# Side-chain swaps in a nanobody against UPF0102 protein EDD75_1061

The target was UPF0102 protein EDD75_1061, from the Terrabacteria group.

Target sequence: MPDARRRRGAEAEALAAAYLKRKGYQILARNYRCRYGEIDLIAIDQGTLVFVEVRAKSSLHFGTPQESVGYKKQQKLREVARYYLANEWRRGSPCRFDVVAVQFDRESGEMKDLEHIENAF

Starting nanobody, numbered sequentially along the chain: QVQLQESGGGLVQAGGSLRLSCVASGRTSSDNVYVWFRQAPGKERKFVAAIGLSLTFYAESVKGRFTISRDNAKNTVHLQMNSLKPEDTAVYYCHSQALYSIDDYWGKGTQVTVSS

Folding the sequences together gives this model.
């Protein structure tokens, strides 16, 4: 039970990675973790460093990208990104935060939709 | 390393069907996410369908016409393509994305041509 939910989340992240690679992104890291938290994907898109949160979305689609990632989570992601830029990347690059939203069927667990939102916050 | 070999492409009339296969060999992992992409001449690669152990996903343009499936015992992924249209003409590529790392693998592709 817990393993199936964890696997489903990991598969959504792997699919997001494949989707971004198809768009020409290079994936630099998966599940990057530091003392400030974790980022699901870190990629580069034509010189821009892209920090990606992969989110499940409900069957009812509401609101803006900001509503899909709460303010406290956004601040945590910014802290992790600052840490990455200072310690791993160590060069000046423009950066942004994207969301990949994945909709699952609640009964079957089958993924029904994927949406990539650039500059989500 | 993982090696991917696609097969099952060919020439078919509109409205027809084809079944593509992707056989994975080498250091295979049953938990990788497998993805079909396609590339028409002069166009970018486009997502078609994906399958993991606990997910399936389809591009909107193929929903209801294409079905992705897998046979883990044979390390094979299939794409059943029904009600084919000329706009489905492309080289179809199999892609394997590691579940927990950035590693990925590509096949060499198989040509699908749908005549009107």
């Amino acid at each position: 039970m817990p393993d199936a939910r964890r696997r489903r989340g990991a598969e959504a992240e792997a699919l997001a990675a494949a989707y971004l690679k198809r768009k020409g992104y290079q994936i630099l890291a998966r599940n990057y973790r530091c003392r400030y938290g974790e980022i699901d994907l870190i990629a580069i898109d034509q010189g821009t460093l892209v920090f990606v949160e992969v989110r499940a979305k409900s069957s009812l689609h509401f609101g803006t990208p900001q509503e899909s990632v709460g303010y406290k989570k956004q601040q945590k992601l910014r802290e992790v990104a600052r840490y990455y830029l200072a310690n791993e990347w160590r060069r000046g690059s423009p950066c942004r935060f994207d969301v990949v939203a994945v909709q699952f069927d609640r009964e079957s667990g089958e993924m029904k939709d994927l949406e990539h939102i650039e500059n989500a916050f | 390393q993982v090696q991917l070999q696609e097969s099952g492409g060919g020439l078919v009339q509109a409205g027809g069907s084809l079944r593509l296969s992707c056989v994975a060999s080498g250091r295979t992992s049953s938990d990788n996410v497998y993805v079909w992409f396609r590339q028409a001449p002069g166009k970018e690669r486009k997502f078609v369908a994906a399958i993991g152990l606990s997910l399936t996903f389809y591009a909107e343009s193929v929903k209801g016409r294409f079905t992705i499936s897998r046979d883990n015992a044979k390390n094979t992924v299939h794409l059943q393509m029904n009600s084919l249209k000329p706009e489905d003409t492309a080289v179809y590529y199999c892609h394997s994305q590691a579940l927990y790392s950035i590693d990925d693998y590509w096949g060499k592709g198989t040509q699908v041509t749908v005549s009107s």

Every structure and binding effect described here was computed, not measured.

## Trial 1

The binder received tyrosine in place of Val33, asparagine in place of Leu53 and tryptophan in place of Ile102. Predicted binding went sharply downward. Val33 had rested against the target's Glu11 and Ala14, Leu53 against its Arg7, and Ile102 against its Ile27, Ala29 and Arg30. The variant had no reliable pose, so crowding by the new rings was only a guess. The starting design was kept.

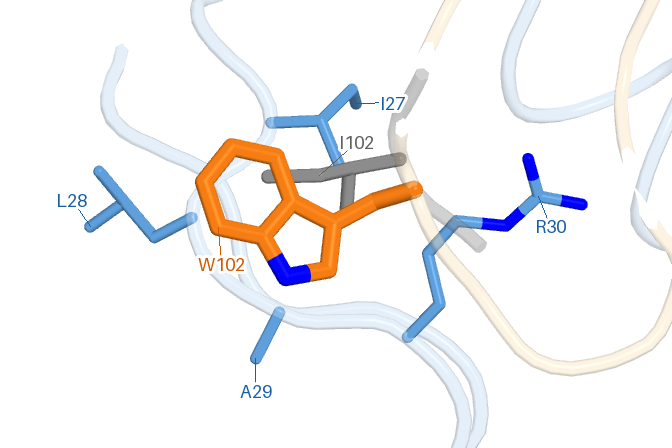
Tryptophan in place of Ile102, with the old side chain gray, the new one orange and target residues Ile27 to Arg30 blue. Dashes in these pictures mark polar contacts in a single prediction; the text goes by what most predictions agree on, which may be fewer bonds.

## Trial 2

Introducing tyrosine in place of both Phe57 and Gln97 greatly lowered the binder's predicted affinity. Phe57 had lain across the target's Leu15 and Met111 to Leu114, while Gln97 had touched its Ala14 and hydrogen-bonded to its Lys21. No convincing complex emerged to show which swap mattered.

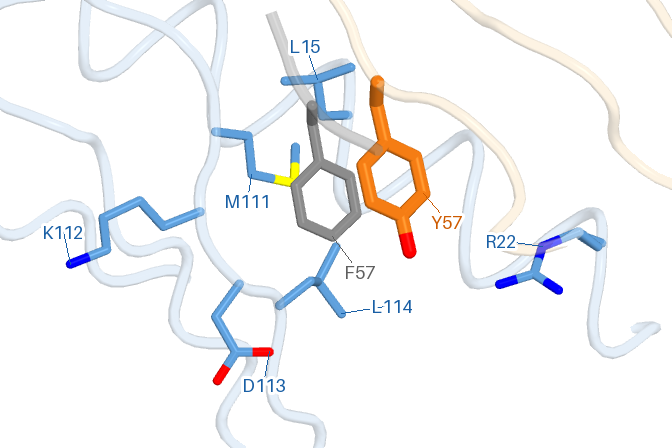
Tyrosine in place of Phe57, with target residues Leu15, Arg22 and Met111 to Leu114.

## Trial 3

Valine in place of Ile102 made the binder stickier toward the target in the prediction. This CDR3 residue kept its backbone hydrogen bond to the target's Lys21 and still covered the target strand at Ile27 and Ala29, though it no longer reached Arg30. Elsewhere, binder Asp31 gained a salt bridge with target Arg7, and binder Ala50 met target Leu15. The shorter side chain may have let the whole nanobody settle differently. The swap was carried forward.

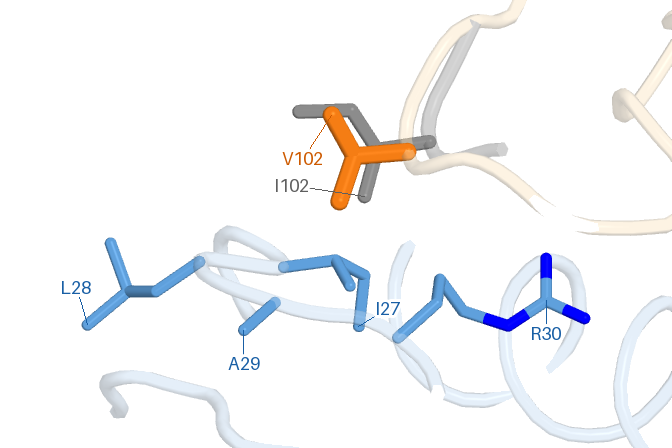
Valine in place of Ile102, with target residues Ile27 to Arg30.

## Trial 4

Carrying valine in place of Leu53, valine in place of Thr56 and threonine in place of Ser101, the binder was predicted to bind better than the best design so far. Val53 preserved the contacts with target Arg7 and Glu11, and Thr101 the backbone hydrogen bond to target Arg30. Val56 lost a backbone hydrogen bond to target Met111, while binder Leu55 traded the target's Phe104 for its Leu15.

All three new residues were beta-branched, which may have steadied an extended backbone, but none could be credited alone. All were kept.

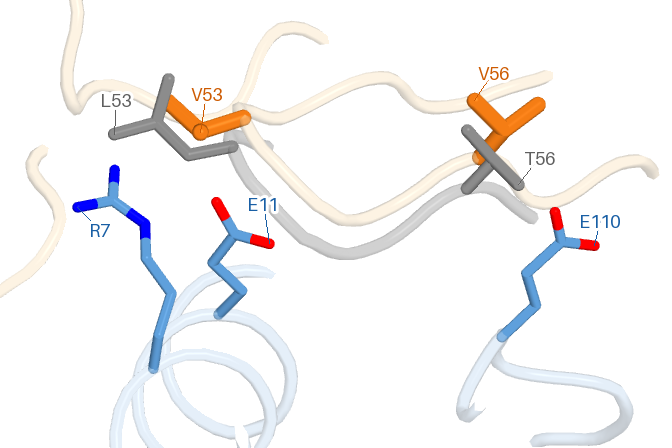
Valine in place of both Leu53 and Thr56, with target residues Arg7, Glu11 and Glu110.

## Trial 5

Once the binder had tryptophan in place of Ala98, computed affinity was far lower. Alanine had hydrogen-bonded to target Arg30 through its backbone, and the variant could not be placed with confidence. An indole may have been too bulky for the loop shape that presented this backbone.

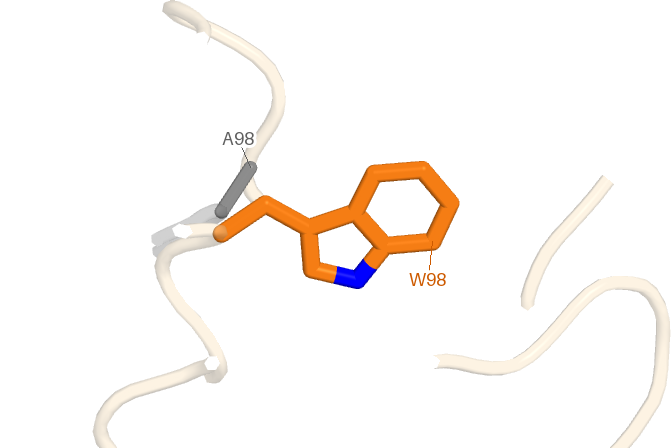
Tryptophan in place of the binder's Ala98.

## Trial 6

Next came tryptophan in place of the binder's Thr101, and predicted binding fell steeply. The backbone hydrogen bond to target Arg30 survived, and the only loss was the contact between binder Gln97 and target Ala18. The contacts did not explain so large a drop.

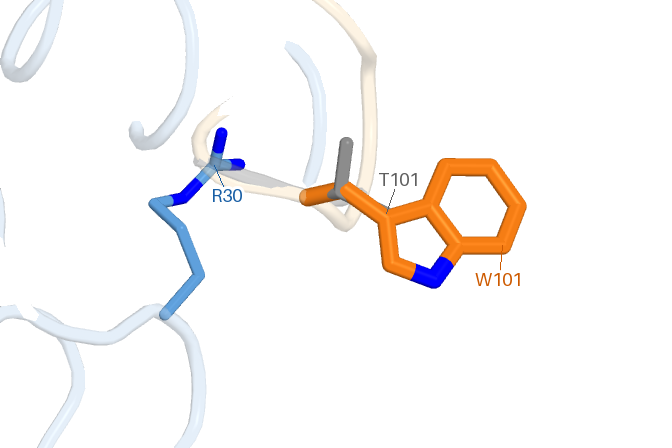
Tryptophan in place of Thr101, with target residue Arg30.

## Trial 7

Putting isoleucine in place of Asp31 and phenylalanine in place of Leu99 severely reduced the binder's expected affinity. Isoleucine could not replace the salt bridge to target Arg7, and phenylalanine may have fitted poorly where leucine had lain against the target helix at Ala10 and Glu11. With no dependable pose, either swap could have been responsible.

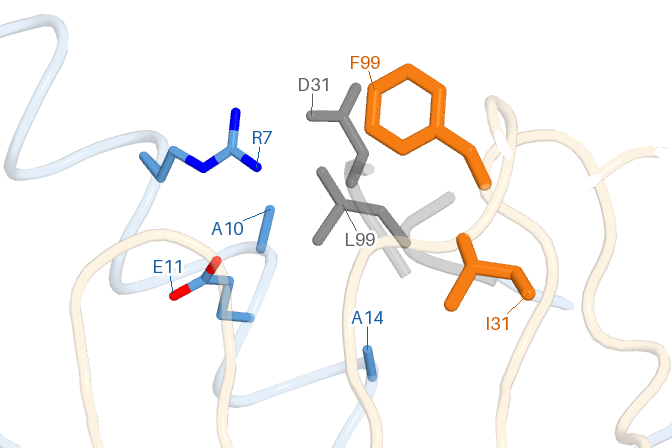
Isoleucine in place of Asp31 and phenylalanine in place of Leu99, laid onto the earlier pose with target residues Arg7, Ala10, Glu11 and Ala14.

## Trial 8

Leucine in place of Val56 and phenylalanine in place of Tyr100 left the modelled binder about as sticky as before. Leu56 only grazed the target's Glu110 and Met111, and Phe100 sat on its Ala10 as tyrosine had, suggesting that the hydroxyl mattered little. Binder Gln97 lost target Ala18 at no evident cost. The variant was not adopted.

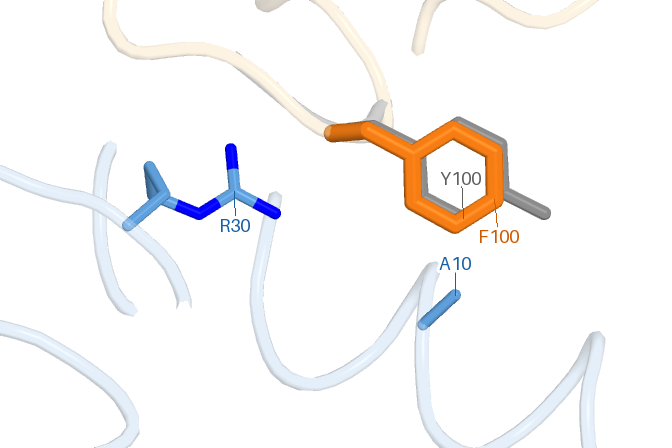
Phenylalanine in place of Tyr100, with target residues Ala10 and Arg30.

## Trial 9

With alanine in place of Tyr100, the binder was predicted to bind far worse than the best design so far. Alanine no longer reached target Ala10 and merely brushed target Arg30, and binder Gln97 again lost target Ala18. Since phenylalanine had been tolerated, the ring was probably what counted, providing a flat nonpolar cover for the target's methyl group.

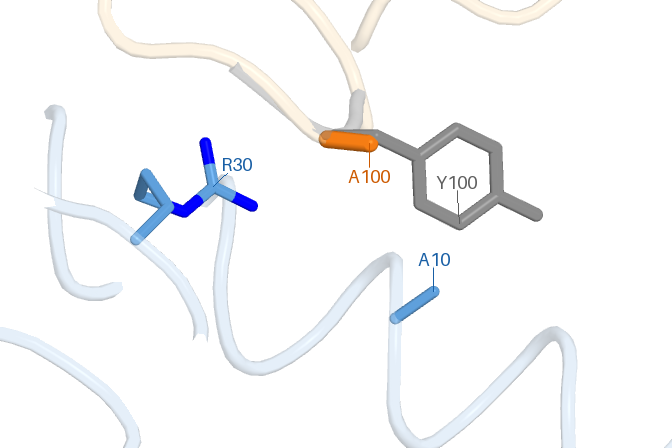
Alanine in place of Tyr100, with target residues Ala10 and Arg30.

## Trial 10

Once the binder had glutamate in place of Ser54 and leucine in place of Val56, predicted affinity was higher. Glu54 gave up serine's side-chain hydrogen bond to target Glu11, kept the backbone one, and extended along the target's Ala4, Arg7 and Arg8. Leu56 hardly met target Met111, while binder Val35 picked up target Leu15.

An acid beside two arginines was a plausible source of the gain, although no salt bridge appeared and glutamate was not tested alone. Both swaps went forward.

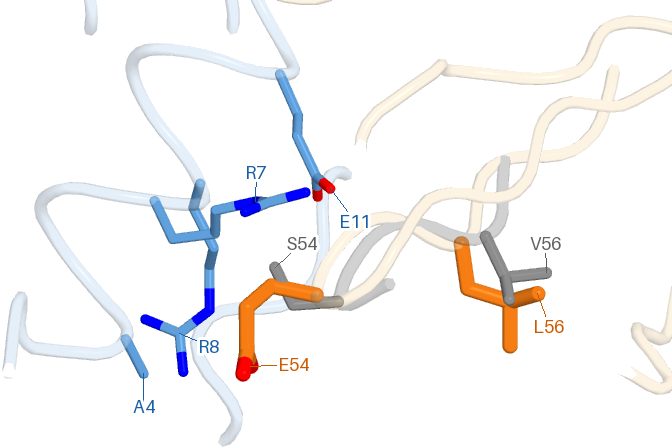
Glutamate in place of Ser54 and leucine in place of Val56, with target residues Ala4, Arg7, Arg8 and Glu11.

## Trial 11

The binder took tyrosine in place of Val53, arginine in place of Gln97 and methionine in place of Leu99. Computed binding dropped a long way. The old residues had lined the target helix between Arg7 and Ala18, and the variant found no trustworthy pose. Extra bulk, or a positive charge near target Lys21, may have interfered.

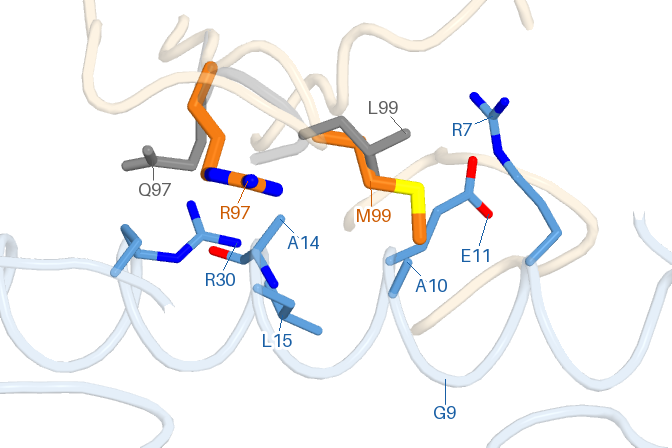
Arginine in place of Gln97 and methionine in place of Leu99, laid onto the earlier pose with target residues including Arg7, Ala10, Glu11 and Ala14.

## Trial 12

Introducing serine in place of Val53 and glycine in place of both Glu54 and Leu99 greatly lowered the binder's predicted affinity. The old side chains had together covered the target's Ala4, Arg7, Arg8, Ala10 and Glu11. No credible complex formed, perhaps because the swaps both removed packing surface and loosened two loops.

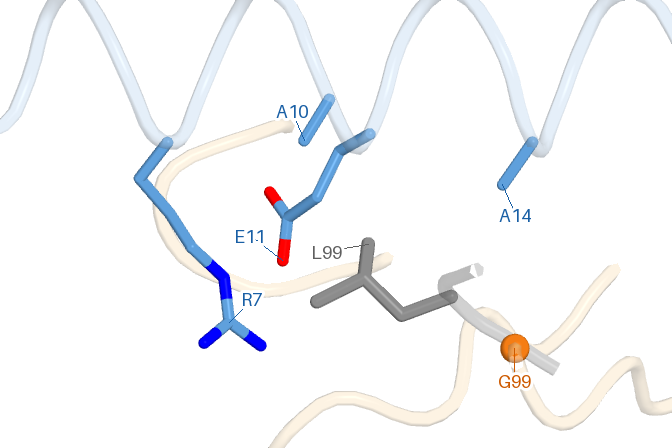
Glycine in place of Leu99, laid onto the earlier pose with target residues Arg7, Ala10, Glu11 and Ala14.

## Trial 13

Glutamate in place of Gln97 and isoleucine in place of Leu99 rendered the binder less sticky in the prediction. Glu97 made a salt bridge with the target's Lys21 but left its Ala17 and Ala18, and Ile99 shifted from target Ala10 to Ala14. Binder Tyr100 also lost target Ala10, and binder Val102 lost target Ile27. The new charge pair apparently did not repay the disturbed packing along CDR3.

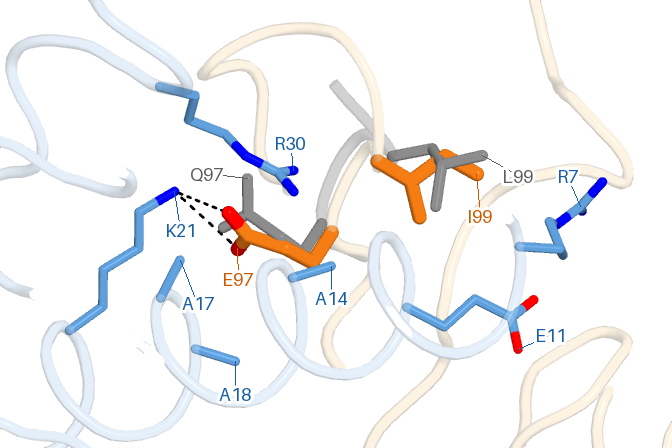
Glutamate in place of Gln97 and isoleucine in place of Leu99, with target residues including Arg7, Glu11, Ala14 and Lys21.

## Trial 14

Carrying serine in place of Ala98, the binder was expected to bind worse than the best design so far. The backbone hydrogen bond to target Arg30 held, but binder Val35 and Tyr100 lost target Leu15 and Ala10, respectively. The effect therefore looked indirect, perhaps a shift in how the loop sat.

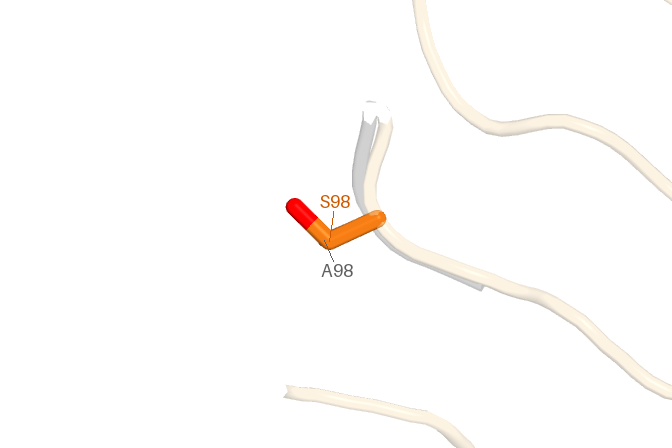
Serine in place of the binder's Ala98.

## Trial 15

Once isoleucine stood in place of Val53 and histidine in place of Leu99, the binder's modelled affinity was much lower. Both old residues had leaned on target Arg7, and leucine also on target Ala10 and Glu11. A polar ring may have been a poor substitute there, but the pose was too uncertain to tell.

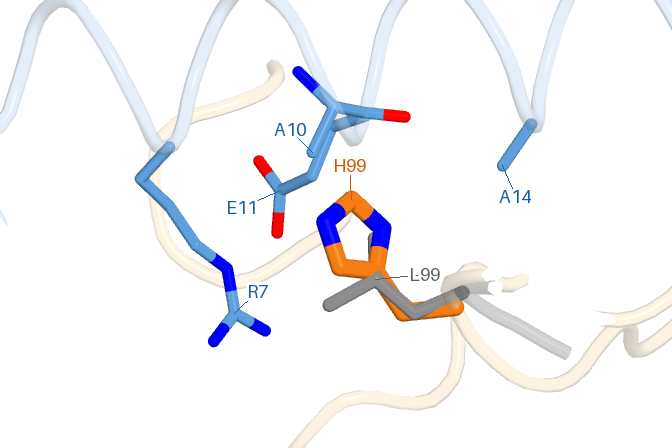
Histidine in place of Leu99, laid onto the earlier pose with target residues Arg7, Ala10, Glu11 and Ala14.

## Trial 16

The binder's CDR2 received tryptophan in place of Leu55 and isoleucine in place of Phe57. Predicted binding declined sharply. The original pair had shared the target's hydrophobic patch at Leu15 and Met111. No well-defined complex resulted, suggesting that this patch needed a matching shape as well as nonpolar chemistry.

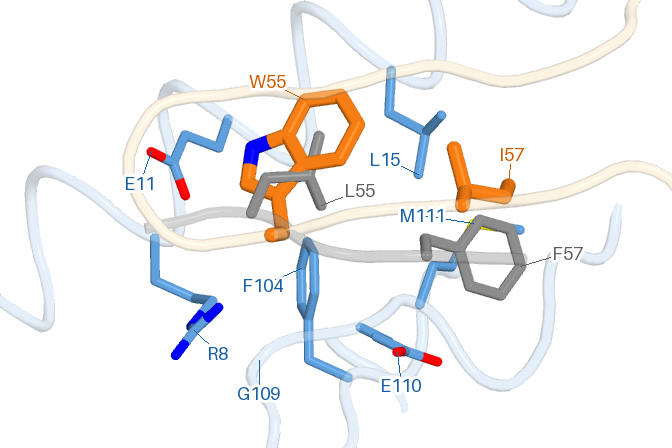
Tryptophan in place of Leu55 and isoleucine in place of Phe57, with target residues including Glu11, Leu15, Phe104 and Met111.

## Trial 17

Introducing serine in place of Ala98 and glycine in place of Asp104 raised the binder's predicted affinity. Ser98 kept the backbone hydrogen bond to target Arg30, while Gly104 surrendered a salt bridge with target Lys21. That lysine instead hydrogen-bonded to binder Gln97, which left target Ala18, and lay against binder Trp106.

Serine alone had been unfavorable in the same design, so the gain pointed to glycine, at least in serine's company. Removing the aspartate may have freed the lysine for its new partners. Both swaps were kept.

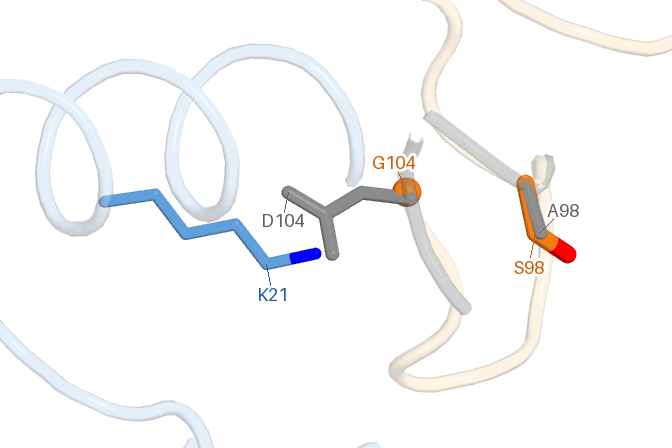
Serine in place of Ala98 and glycine in place of Asp104, with target residue Lys21.

## Trial 18

Valine in place of Leu55 and tyrosine in place of Phe57 made the modelled binder less sticky. Val55 kept the target's Glu11 and Met111 but fell short of its Leu15, and Tyr57 lost its Leu114. Binder Gln97 regained target Ala18, but binder Val35 left target Leu15 and binder Trp106 left target Lys21 and Arg22. Thinner hydrophobic packing seemed the likely cost, and neither swap was kept.

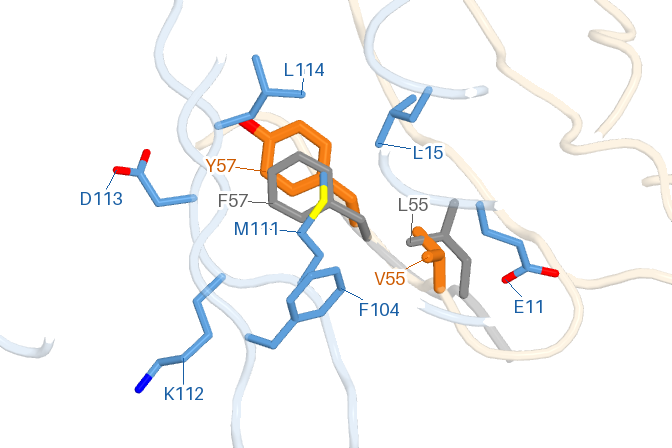
Valine in place of Leu55 and tyrosine in place of Phe57, with target residues including Glu11, Leu15, Met111 and Leu114.

## The final design and what the target wanted

The best design overall came from trial 17: QVQLQESGGGLVQAGGSLRLSCVASGRTSSDNVYVWFRQAPGKERKFVAAIGVELLFYAESVKGRFTISRDNAKNTVHLQMNSLKPEDTAVYYCHSQSLYTVDGYWGKGTQVTVSS

It differed from the start by Val53, Glu54, Leu56, Ser98, Thr101, Val102 and Gly104, and was predicted to bind far better, through a confidently modelled interface.

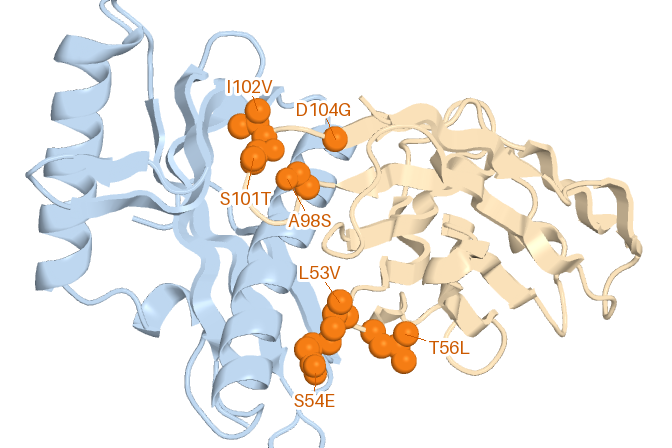
The final complex, with the target pale blue, the binder pale orange and the side chains that differ from the start as orange spheres.

The predictions favored a binder that followed the target helix closely. Near the target's Arg7 and Arg8, they favored acids at binder positions 31 and 54 and a compact aliphatic residue at 53, with the backbone of 53 to 55 bonded to target Glu11. The target's Leu15, Met111 and Leu114 were best served by leucine at binder position 55 and phenylalanine at 57.

In CDR3, they favored leucine at 99 and an aromatic ring at 100 over target Ala10, small residues at 98 and 101 offering backbone to target Arg30, and valine at 102 against target Ile27 and Ala29. Around target Lys21, binder Gln97 and Trp106 with glycine at 104 fared better than either design type with a salt bridge there.

The clearest things to avoid were tryptophan at binder position 98 or 101 and loss of the ring at 100. Every variant that replaced Leu55, Phe57, Gln97 or Leu99 was also predicted to bind worse, though none of those swaps was tested alone.